Editing a Minibinder Against a Planctomycetota Phosphoesterase

The target is a phosphoesterase from Planctomycetota, possibly one domain of it.

Target sequence: MRIGIFADTHDHLDNLRLAVERFNREQVELVLFAGDLVSTFAVPPLRKLQMPIIACFGDNEGNKVGLLAGFGLLKGKLAEAPVFWTTDDGTRFVITHMKRQLRGLTEEYDVAIFGHTHKPRIERDEAGRLLINPGETSGWTFGRPTIVLFDTTTRHAEVVDLLVPTATQPAP

Starting binder: QSIYDRLFSLFQQADEKAFQAIIKEADELLSSGILNDKQYKKYRDSQIEALFDVYEPVYDLWKRLRQ

Modelled complex:
């Protein structure tokens, strides 16, 4: 199962549009979002997604009422972290915004998604669970807007720079 | 600090009130019996969608004004 992963869009709507376009072009089956959408301006670009989105809040959302109303128009879920989701192939995800929100969880998971630091990082913990930070889709802090493409079958995660051209990749 | 930043901040404050007002109006129409459950969902969703339809041009305008 191919998964799109992103976080920390921080109202950079042009780069949010690039992320949405890339997920659609890659034909990912599900998108996971690890918080900091910030404003309701993020909702119209998200409505262009061709697949479901499972999201958590971060700590910078200014209008949670409006964001929840907007997700009511999407095929998606938005909730306070942690958000647990098991894909049809049995892969167990937990979505948080801050890595420390993983402390003390009793629920089982194979993959943890989080953001907050704006730095893309893929690592394994001592239990062999995969820890994915997709970096910042905004590019505001470090000038590098990124997403992650993840394959649940191979457990391969790839950091993708949204500003690097993909002209060699086939269109769907 | 700038006039454009102050106007954007005022817009964001009004944003939450706009969604709250739509939901409150829809809830009142339901509770008063003017709308049934099906009509309530249709009315509420259409008003929320119409509000979001103007947000993309508004953001693009504000981005241009900051440049």
């Amino acid at each position: 199962m191919r998964i799109g992963i992103f976080a920390d869009t921080h109202d950079h709507l042009d780069n949010l549009r690039l992320a949405v376009e890339r997920f659609n072009r890659e034909q990912v089956e599900l998108v996971l979002f690890a918080g900091d959408l910030v404003s309701t301006f993020a909702v119209p670009p998200l409505r262009k997604l061709q697949m479901p989105i499972i999201a958590c809040f971060g700590d910078n959302e200014g209008n949670k009422v409006g964001l929840l109303a907007g997700f009511g128009l999407l095929k998606g879920k938005l909730a306070e972290a942690p958000v647990f989701w098991t894909t049809d192939d049995g892969t167990r995800f937990v979505i948080t915004h801050m890595k420390r929100q993983l402390r003390g969880l009793t629920e089982e998971y194979d993959v943890a998604i989080f953001g907050h630091t704006h730095k893309p990082r893929i690592e394994r913990d001592e239990a062999g669970r995969l820890l994915i930070n997709p970096g910042e889709t905004s590019g505001w802090t470090f000038g590098r807007p990124t997403i992650v493409l993840f394959d649940t079958t191979t457990r391969h995660a790839e950091v993708v720079d949204l500003l690097v051209p993909t002209a060699t990749q086939p269109a769907p | 600090q700038s006039i454009y930043d102050r106007l954007f901040s005022l817009f964001q404050q009004a944003d939450e009130k706009a969604f709250q007002a739509i939901i409150k109006e829809a809830d009142e129409l339901l509770s008063s019996g003017i709308l049934n459950d099906k009509q309530y969902k249709k009315y509420r969703d259409s008003q929320i969608e119409a509000l979001f339809d103007v947000y993309e041009p508004v953001y693009d305008l504000w981005k241009r004004l900051r440049q």

Every structure and binding change here is a computer prediction, and none has been measured.

Problem: Does predicted binding get worse or better with F19L+Q20N+E56D?

Solution: Better, most likely. On the binder's first helix, Leu19 keeps the old phenylalanine's contacts with target Thr40 and Gly66, while Ile23 takes over at target Ala69. Gln20 only grazed target Val65, but the shorter Asn20 hydrogen-bonds to target Asn63. On the second helix, Asp56 keeps the salt bridge to target Arg17 and adds one to Lys48. No edit can be credited alone, and all three enter the parent sequence, on which the next variant is built.

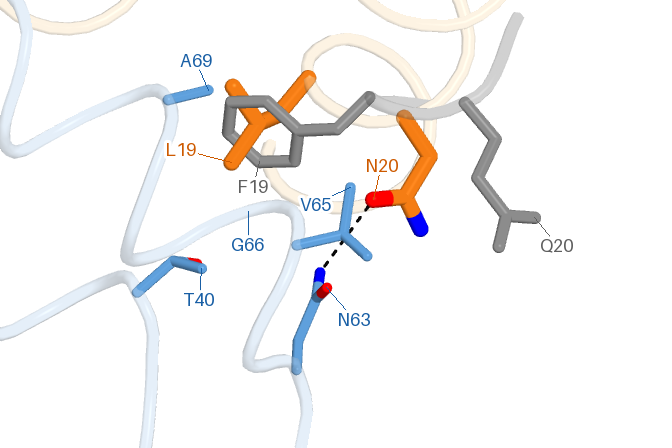
F19L and Q20N near target Thr40, Asn63, Val65, Gly66 and Ala69, with old side chains gray, new ones orange and target residues blue. Only one of the repeated predictions is pictured each time, with dashes for its possible hydrogen bonds; the text counts only contacts that most of the models share.

Problem: Give a verdict on N20K+F52W: tighter, looser or the same predicted binding?

Solution: Much looser, with no reliable placement on the target. Lysine replaces the asparagine bonded to target Asn63, and tryptophan enlarges a ring that sat against target Val43, Pro44, Arg47 and Leu73. Either a lost bond or crowding could be responsible. The parent sequence stays.

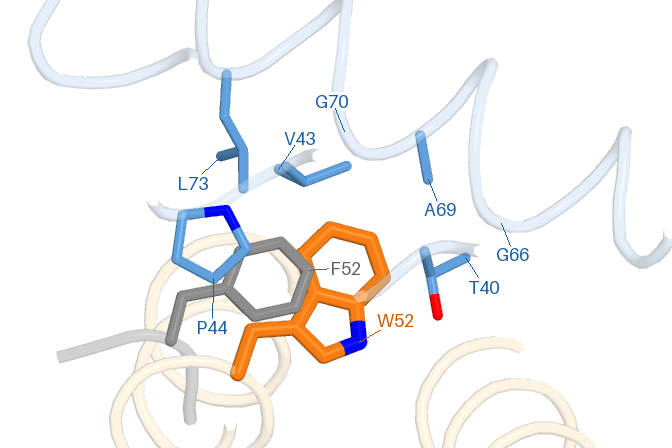
F52W near target Thr40, Val43, Pro44, Gly66, Ala69, Gly70 and Leu73.

Problem: Briefly, what is E49Y predicted to do to binding?

Solution: Impair it severely, leaving the binder's position uncertain. Binder Glu49 paired with target Arg47 and touched Leu73. Tyrosine removes the charge and adds a bulky ring, which may not fit between them. The edit is dropped.

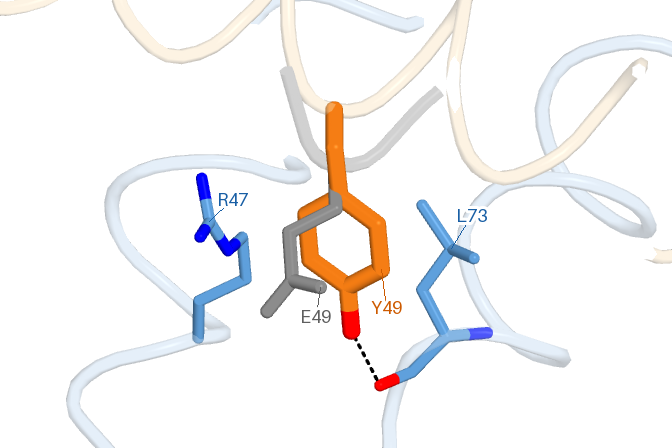
E49Y beside target Arg47 and Leu73.

Problem: Choose one label for the predicted effect of D45L: beneficial, detrimental or neutral.

Solution: Strongly detrimental. Binder Asp45 rests on target Leu73, so leucine might seem a natural partner, yet no dependable complex emerges. This spot may need a polar side chain despite its greasy neighbor. Asp45 stays.

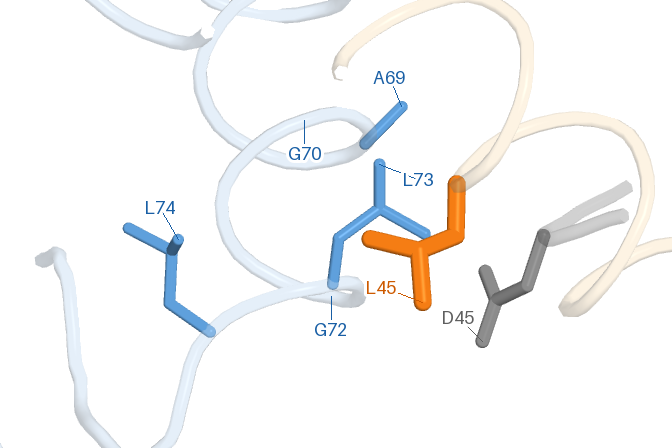
D45L overlaid on the parent's pose, near target Ala69, Gly70, Gly72, Leu73 and Leu74.

Problem: Is E16D+F52V+Y59F worth synthesizing if the goal is tighter binding?

Solution: No, it is predicted to bind far worse and cannot be placed reliably. Each edit trims an interface residue. Binder Glu16 hydrogen-bonded to target Asn63, Phe52 covered the patch around target Val43 and Pro44, and Tyr59 hydrogen-bonded to target Asp14. Their costs cannot be separated, and none is kept.

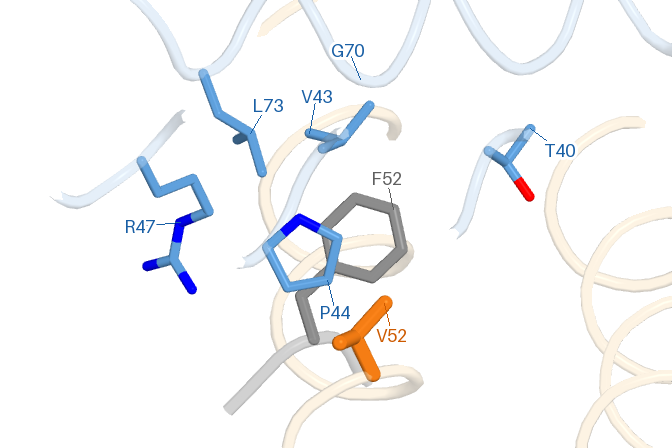
F52V overlaid on the parent's pose, near target Thr40, Val43, Pro44, Arg47, Gly70 and Leu73.

Problem: Is binding expected to get worse or better with K24A+K42E+F52Y?

Solution: Much worse. Binder positions 24 and 42 have no lasting target contact before or after, and Tyr52 touches the same residues as Phe52. Farther along, binder Tyr59 leaves target Leu13 and Asp60 loses its salt bridge to target Arg17. The added hydroxyl may shift the helix, though the two lysine edits could also matter. All are discarded.

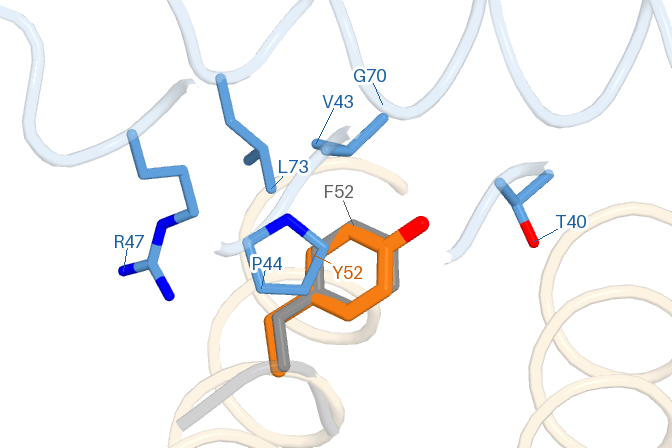
F52Y near target Thr40, Val43, Pro44, Arg47, Gly70 and Leu73.

Problem: What is the predicted verdict on K41R: tighter, looser or the same?

Solution: Probably looser. Binder Lys41 hydrogen-bonds to the backbone of target Gly72, whereas arginine only brushes that residue. The charge is unchanged, so the broader tip may simply fit less well. Lys41 remains.

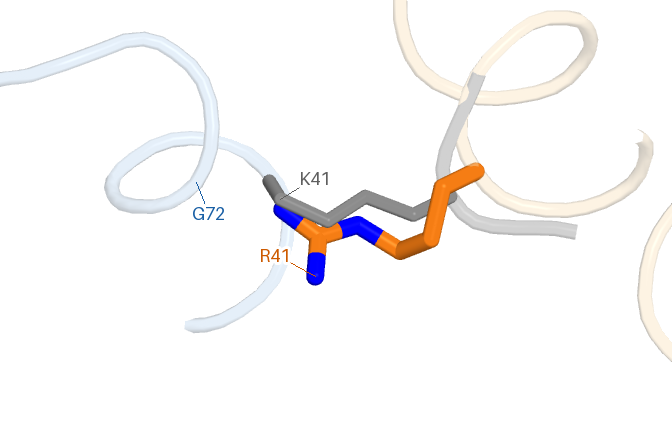
K41R beside target Gly72.

Problem: In brief, how should Q12R+L19A+E49R affect modelled binding?

Solution: It impairs it badly, and no trustworthy arrangement appears. Binder Gln12 lay against target Phe41, and Leu19 against target Thr40 and Gly66. Alanine offers less packing surface, while Arg49 puts a positive charge where glutamate paired with target Arg47. Both are plausible causes, and the variant is set aside.

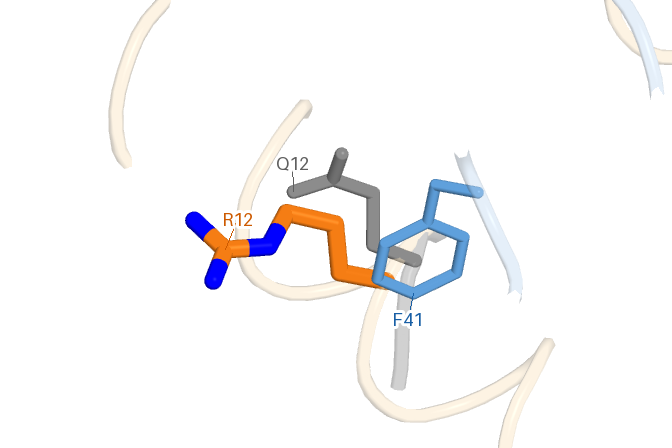
Q12R overlaid on the parent's pose, beside target Phe41.

Problem: Is E16D+L19F+D45N predicted to be beneficial, detrimental or neutral?

Solution: Highly detrimental, with the binding geometry unresolved. Phe19 was accommodated in the starting binder, and Asn45 preserves the shape of the aspartate on target Leu73. Some suspicion falls on Asp16, which may be too short to reach target Asn63, but it is not isolated. The parent sequence stands.

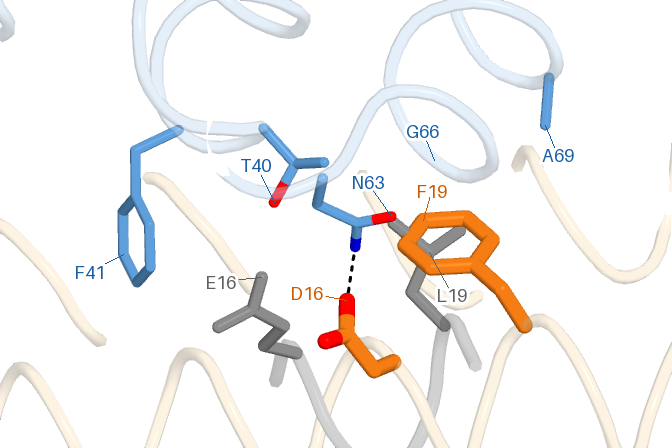
L19F and E16D near target Thr40, Phe41, Asn63, Gly66 and Ala69.

Problem: Would Y55F be worth making for tighter binding?

Solution: Yes, it is predicted to bind better. Both rings lie against target Leu13, Phe41 and Pro44, and binder Tyr59 now also leans on target Asp14. Removing the hydroxyl plausibly spares the cost of burying a polar group among nonpolar neighbors. Phe55 joins the parent sequence.

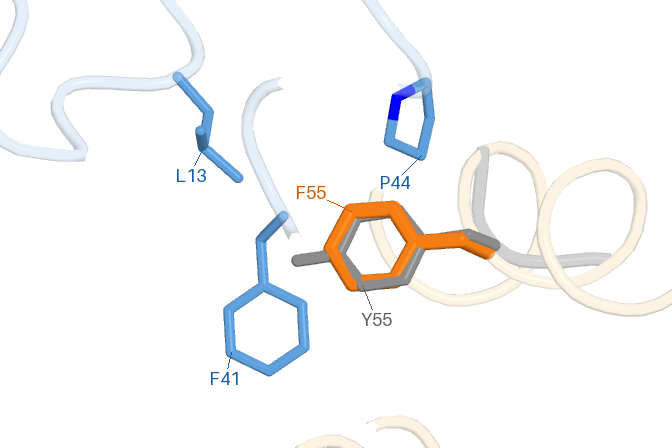
Y55F among target Leu13, Phe41 and Pro44.

Problem: Does D45T+Y59F make predicted binding worse or better?

Solution: Far worse, without a credible placement. Unlike Tyr55, binder Tyr59 makes a hydrogen bond, to target Asp14, which phenylalanine's side chain cannot supply. Threonine also puts a branched, less helix-friendly residue beside target Leu73. Either could hurt, and neither is kept.

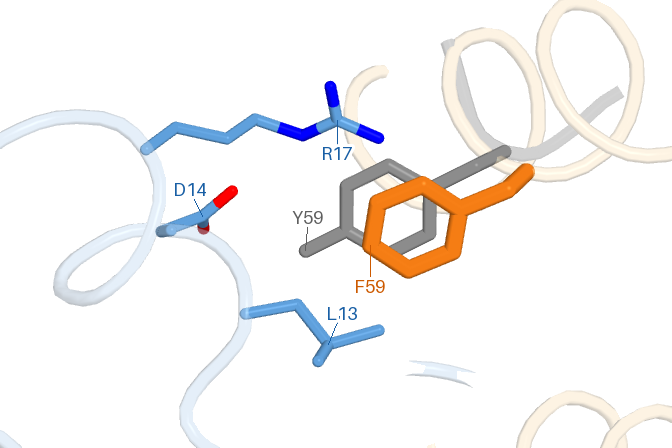
Y59F near target Leu13, Asp14 and Arg17.

Problem: Give a verdict on I23L+D45E+I48T: is modelled binding tighter, looser or the same?

Solution: Looser. Leu23 still meets target Val65 and Ala69, and Glu45 still meets target Leu73. Binder Ile48, however, packed against Ala69 and Leu73, while threonine only skims the latter. Binder Arg44 also leaves Ala69. Lost nonpolar packing is the likeliest explanation, and the parent sequence is unchanged.

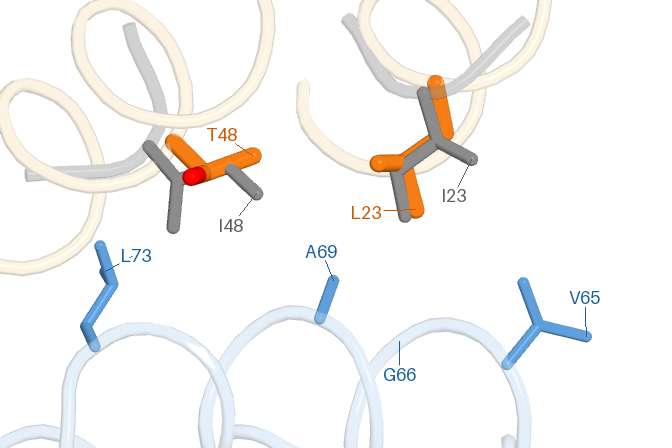
I23L and I48T near target Val65, Gly66, Ala69 and Leu73.

Problem: Briefly, what is the prediction for Q12K+D15M and binding?

Solution: It improves it. Both first-helix positions touch target Phe41 before and after, and binder Glu16 gains a hydrogen bond to target Thr40. Methionine and lysine's carbon chain may suit an aromatic ring better than aspartate and glutamine do, though their shares are unknown. Both edits carry forward.

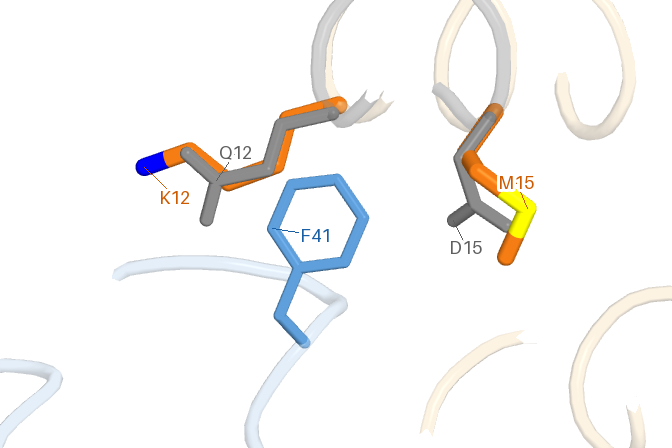
Q12K and D15M beside target Phe41.

Problem: Which label fits the predicted effect of D45N: beneficial, detrimental or neutral?

Solution: Neutral. Asn45 stays on target Leu73, and its amide can donate a hydrogen bond to the backbone of target Gly72. Binder Lys41 loses its own bond there, so the exchange appears to break even. The parent sequence keeps Asp45.

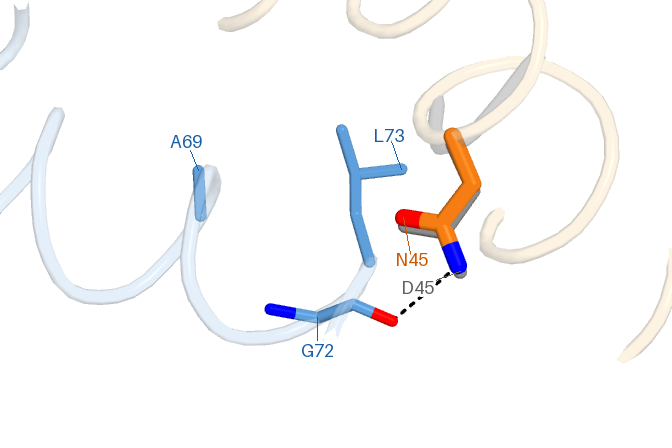
D45N near target Ala69, Gly72 and Leu73.

Problem: Is D56E+D60F+K63L worth synthesizing for tighter binding?

Solution: No, it is expected to bind far worse. Binder Asp56 and Asp60 both paired with target Arg17. Glu56 turns to target Arg47 instead, and Phe60 merely rests on Arg17. Leu63 gives up the lysine's salt bridge to target Asp14. Dismantling this charge network probably outweighs the new packing, so the edits are dropped.

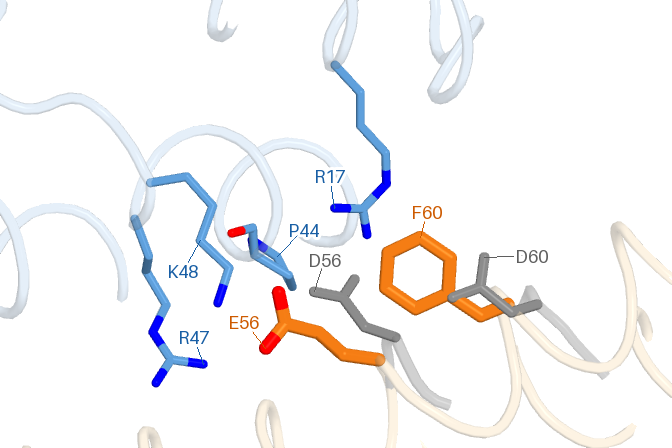
D56E and D60F near target Arg17, Pro44, Arg47 and Lys48.

Problem: Does predicted binding get worse or better with D45N+E49D+P57K?

Solution: Better, most likely. Asn45 again takes over the bond to target Gly72. The shorter Asp49 keeps the salt bridge to target Arg47, which now also hydrogen-bonds to the binder's backbone at positions 49 and 52 and pairs with binder Asp56. Lys57 makes no steady contact, but replacing proline may relax the helix. Since D45N alone was neutral, the gain presumably needs one or both of the other edits. All three enter the parent sequence.

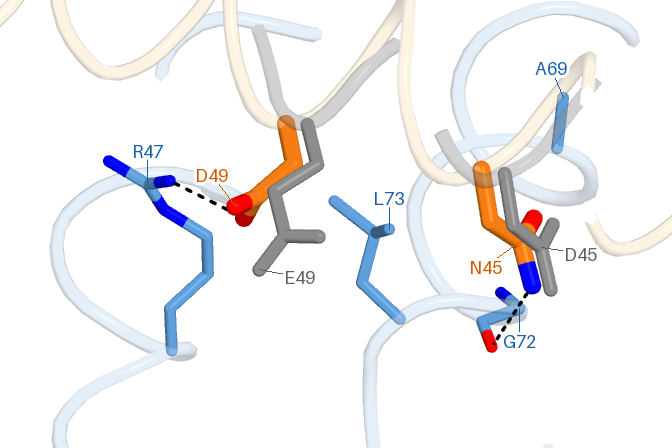
E49D and D45N near target Arg47, Ala69, Gly72 and Leu73.

Problem: Is R44V+F55Y+K63R predicted to bind more tightly, more loosely or the same?

Solution: Much more loosely. Val44 loses the arginine's contact with target Ala69, while Arg63 keeps the salt bridge to target Asp14. Tyr55 returns a hydroxyl to the patch around target Phe41, undoing an earlier gain and probably causing part of the loss. None is retained.

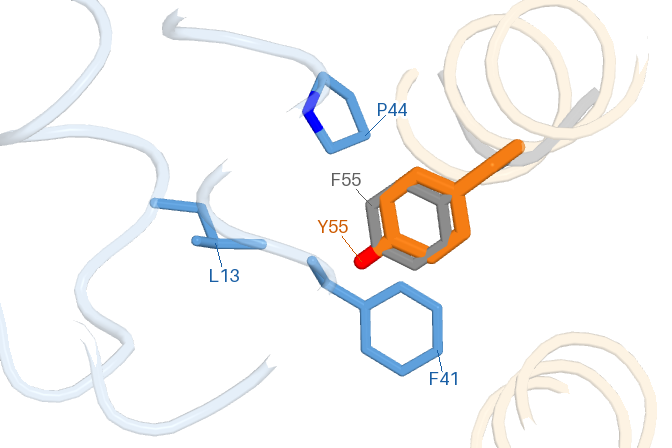
F55Y among target Leu13, Phe41 and Pro44.

Problem: Briefly, what does D49S do to predicted binding?

Solution: Essentially nothing. Serine replaces the salt bridge to target Arg47 with a hydrogen bond, and keeps both the backbone bond and the contact with target Leu73. A compact polar residue seems sufficient here, even without charge. The parent sequence keeps Asp49.

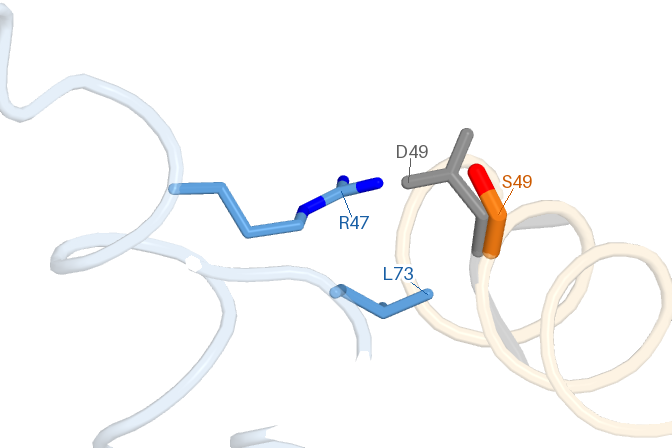
D49S beside target Arg47 and Leu73.

Problem: Choose one label for the modelled effect of I48S: beneficial, detrimental or neutral.

Solution: Strongly detrimental. Binder Ile48 packed against target Ala69, but serine only grazes target Leu73. The backbone bonds from binder positions 49 and 52 to target Arg47 also vanish, suggesting that isoleucine seats this stretch of helix. That fits the earlier loss with threonine, and Ile48 stays.

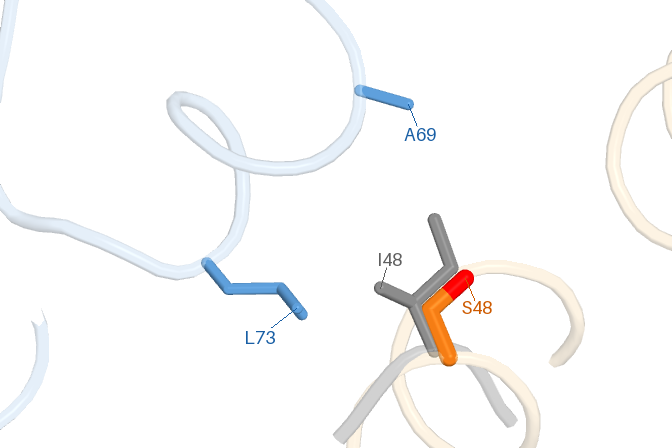
I48S near target Ala69 and Leu73.

The best design carries Q12K+D15M+F19L+Q20N+D45N+E49D+Y55F+E56D+P57K and is predicted to bind far better than the starting binder.

Final sequence: QSIYDRLFSLFKQAMEKALNAIIKEADELLSSGILNDKQYKKYRNSQIDALFDVFDKVYDLWKRLRQ

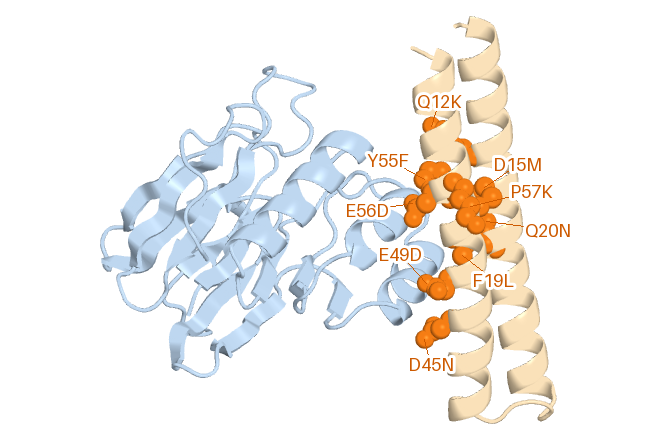
The whole final complex, with the target pale blue, the binder pale orange and side chains that differ from the start as orange spheres.

The predictions favor a nonpolar center, with binder Ile48 on target Ala69, Phe52 on target Val43, Pro44 and Leu73, and Phe55 on target Leu13, Phe41 and Pro44. On the first helix, they favor Lys12 and Met15 against target Phe41, Leu19 against target Thr40, and Glu16 and Asn20 bonding to target Asn63, though these were only changed in combinations.

Around that center, they favor compact polar residues at binder positions 45 and 49, facing target Gly72 and Arg47. Binder aspartates at 53, 56 and 60 answer target Arg47 and Arg17, while binder Tyr59 and Lys63 engage target Asp14.

Single edits argue against leucine at binder position 45, serine at 48, tyrosine at 49 or 55 and, less surely, arginine at 41. Combined edits also caution against replacing binder Phe52, shortening Glu16, removing the Tyr59 hydroxyl, or trading the salt bridges for nonpolar contacts.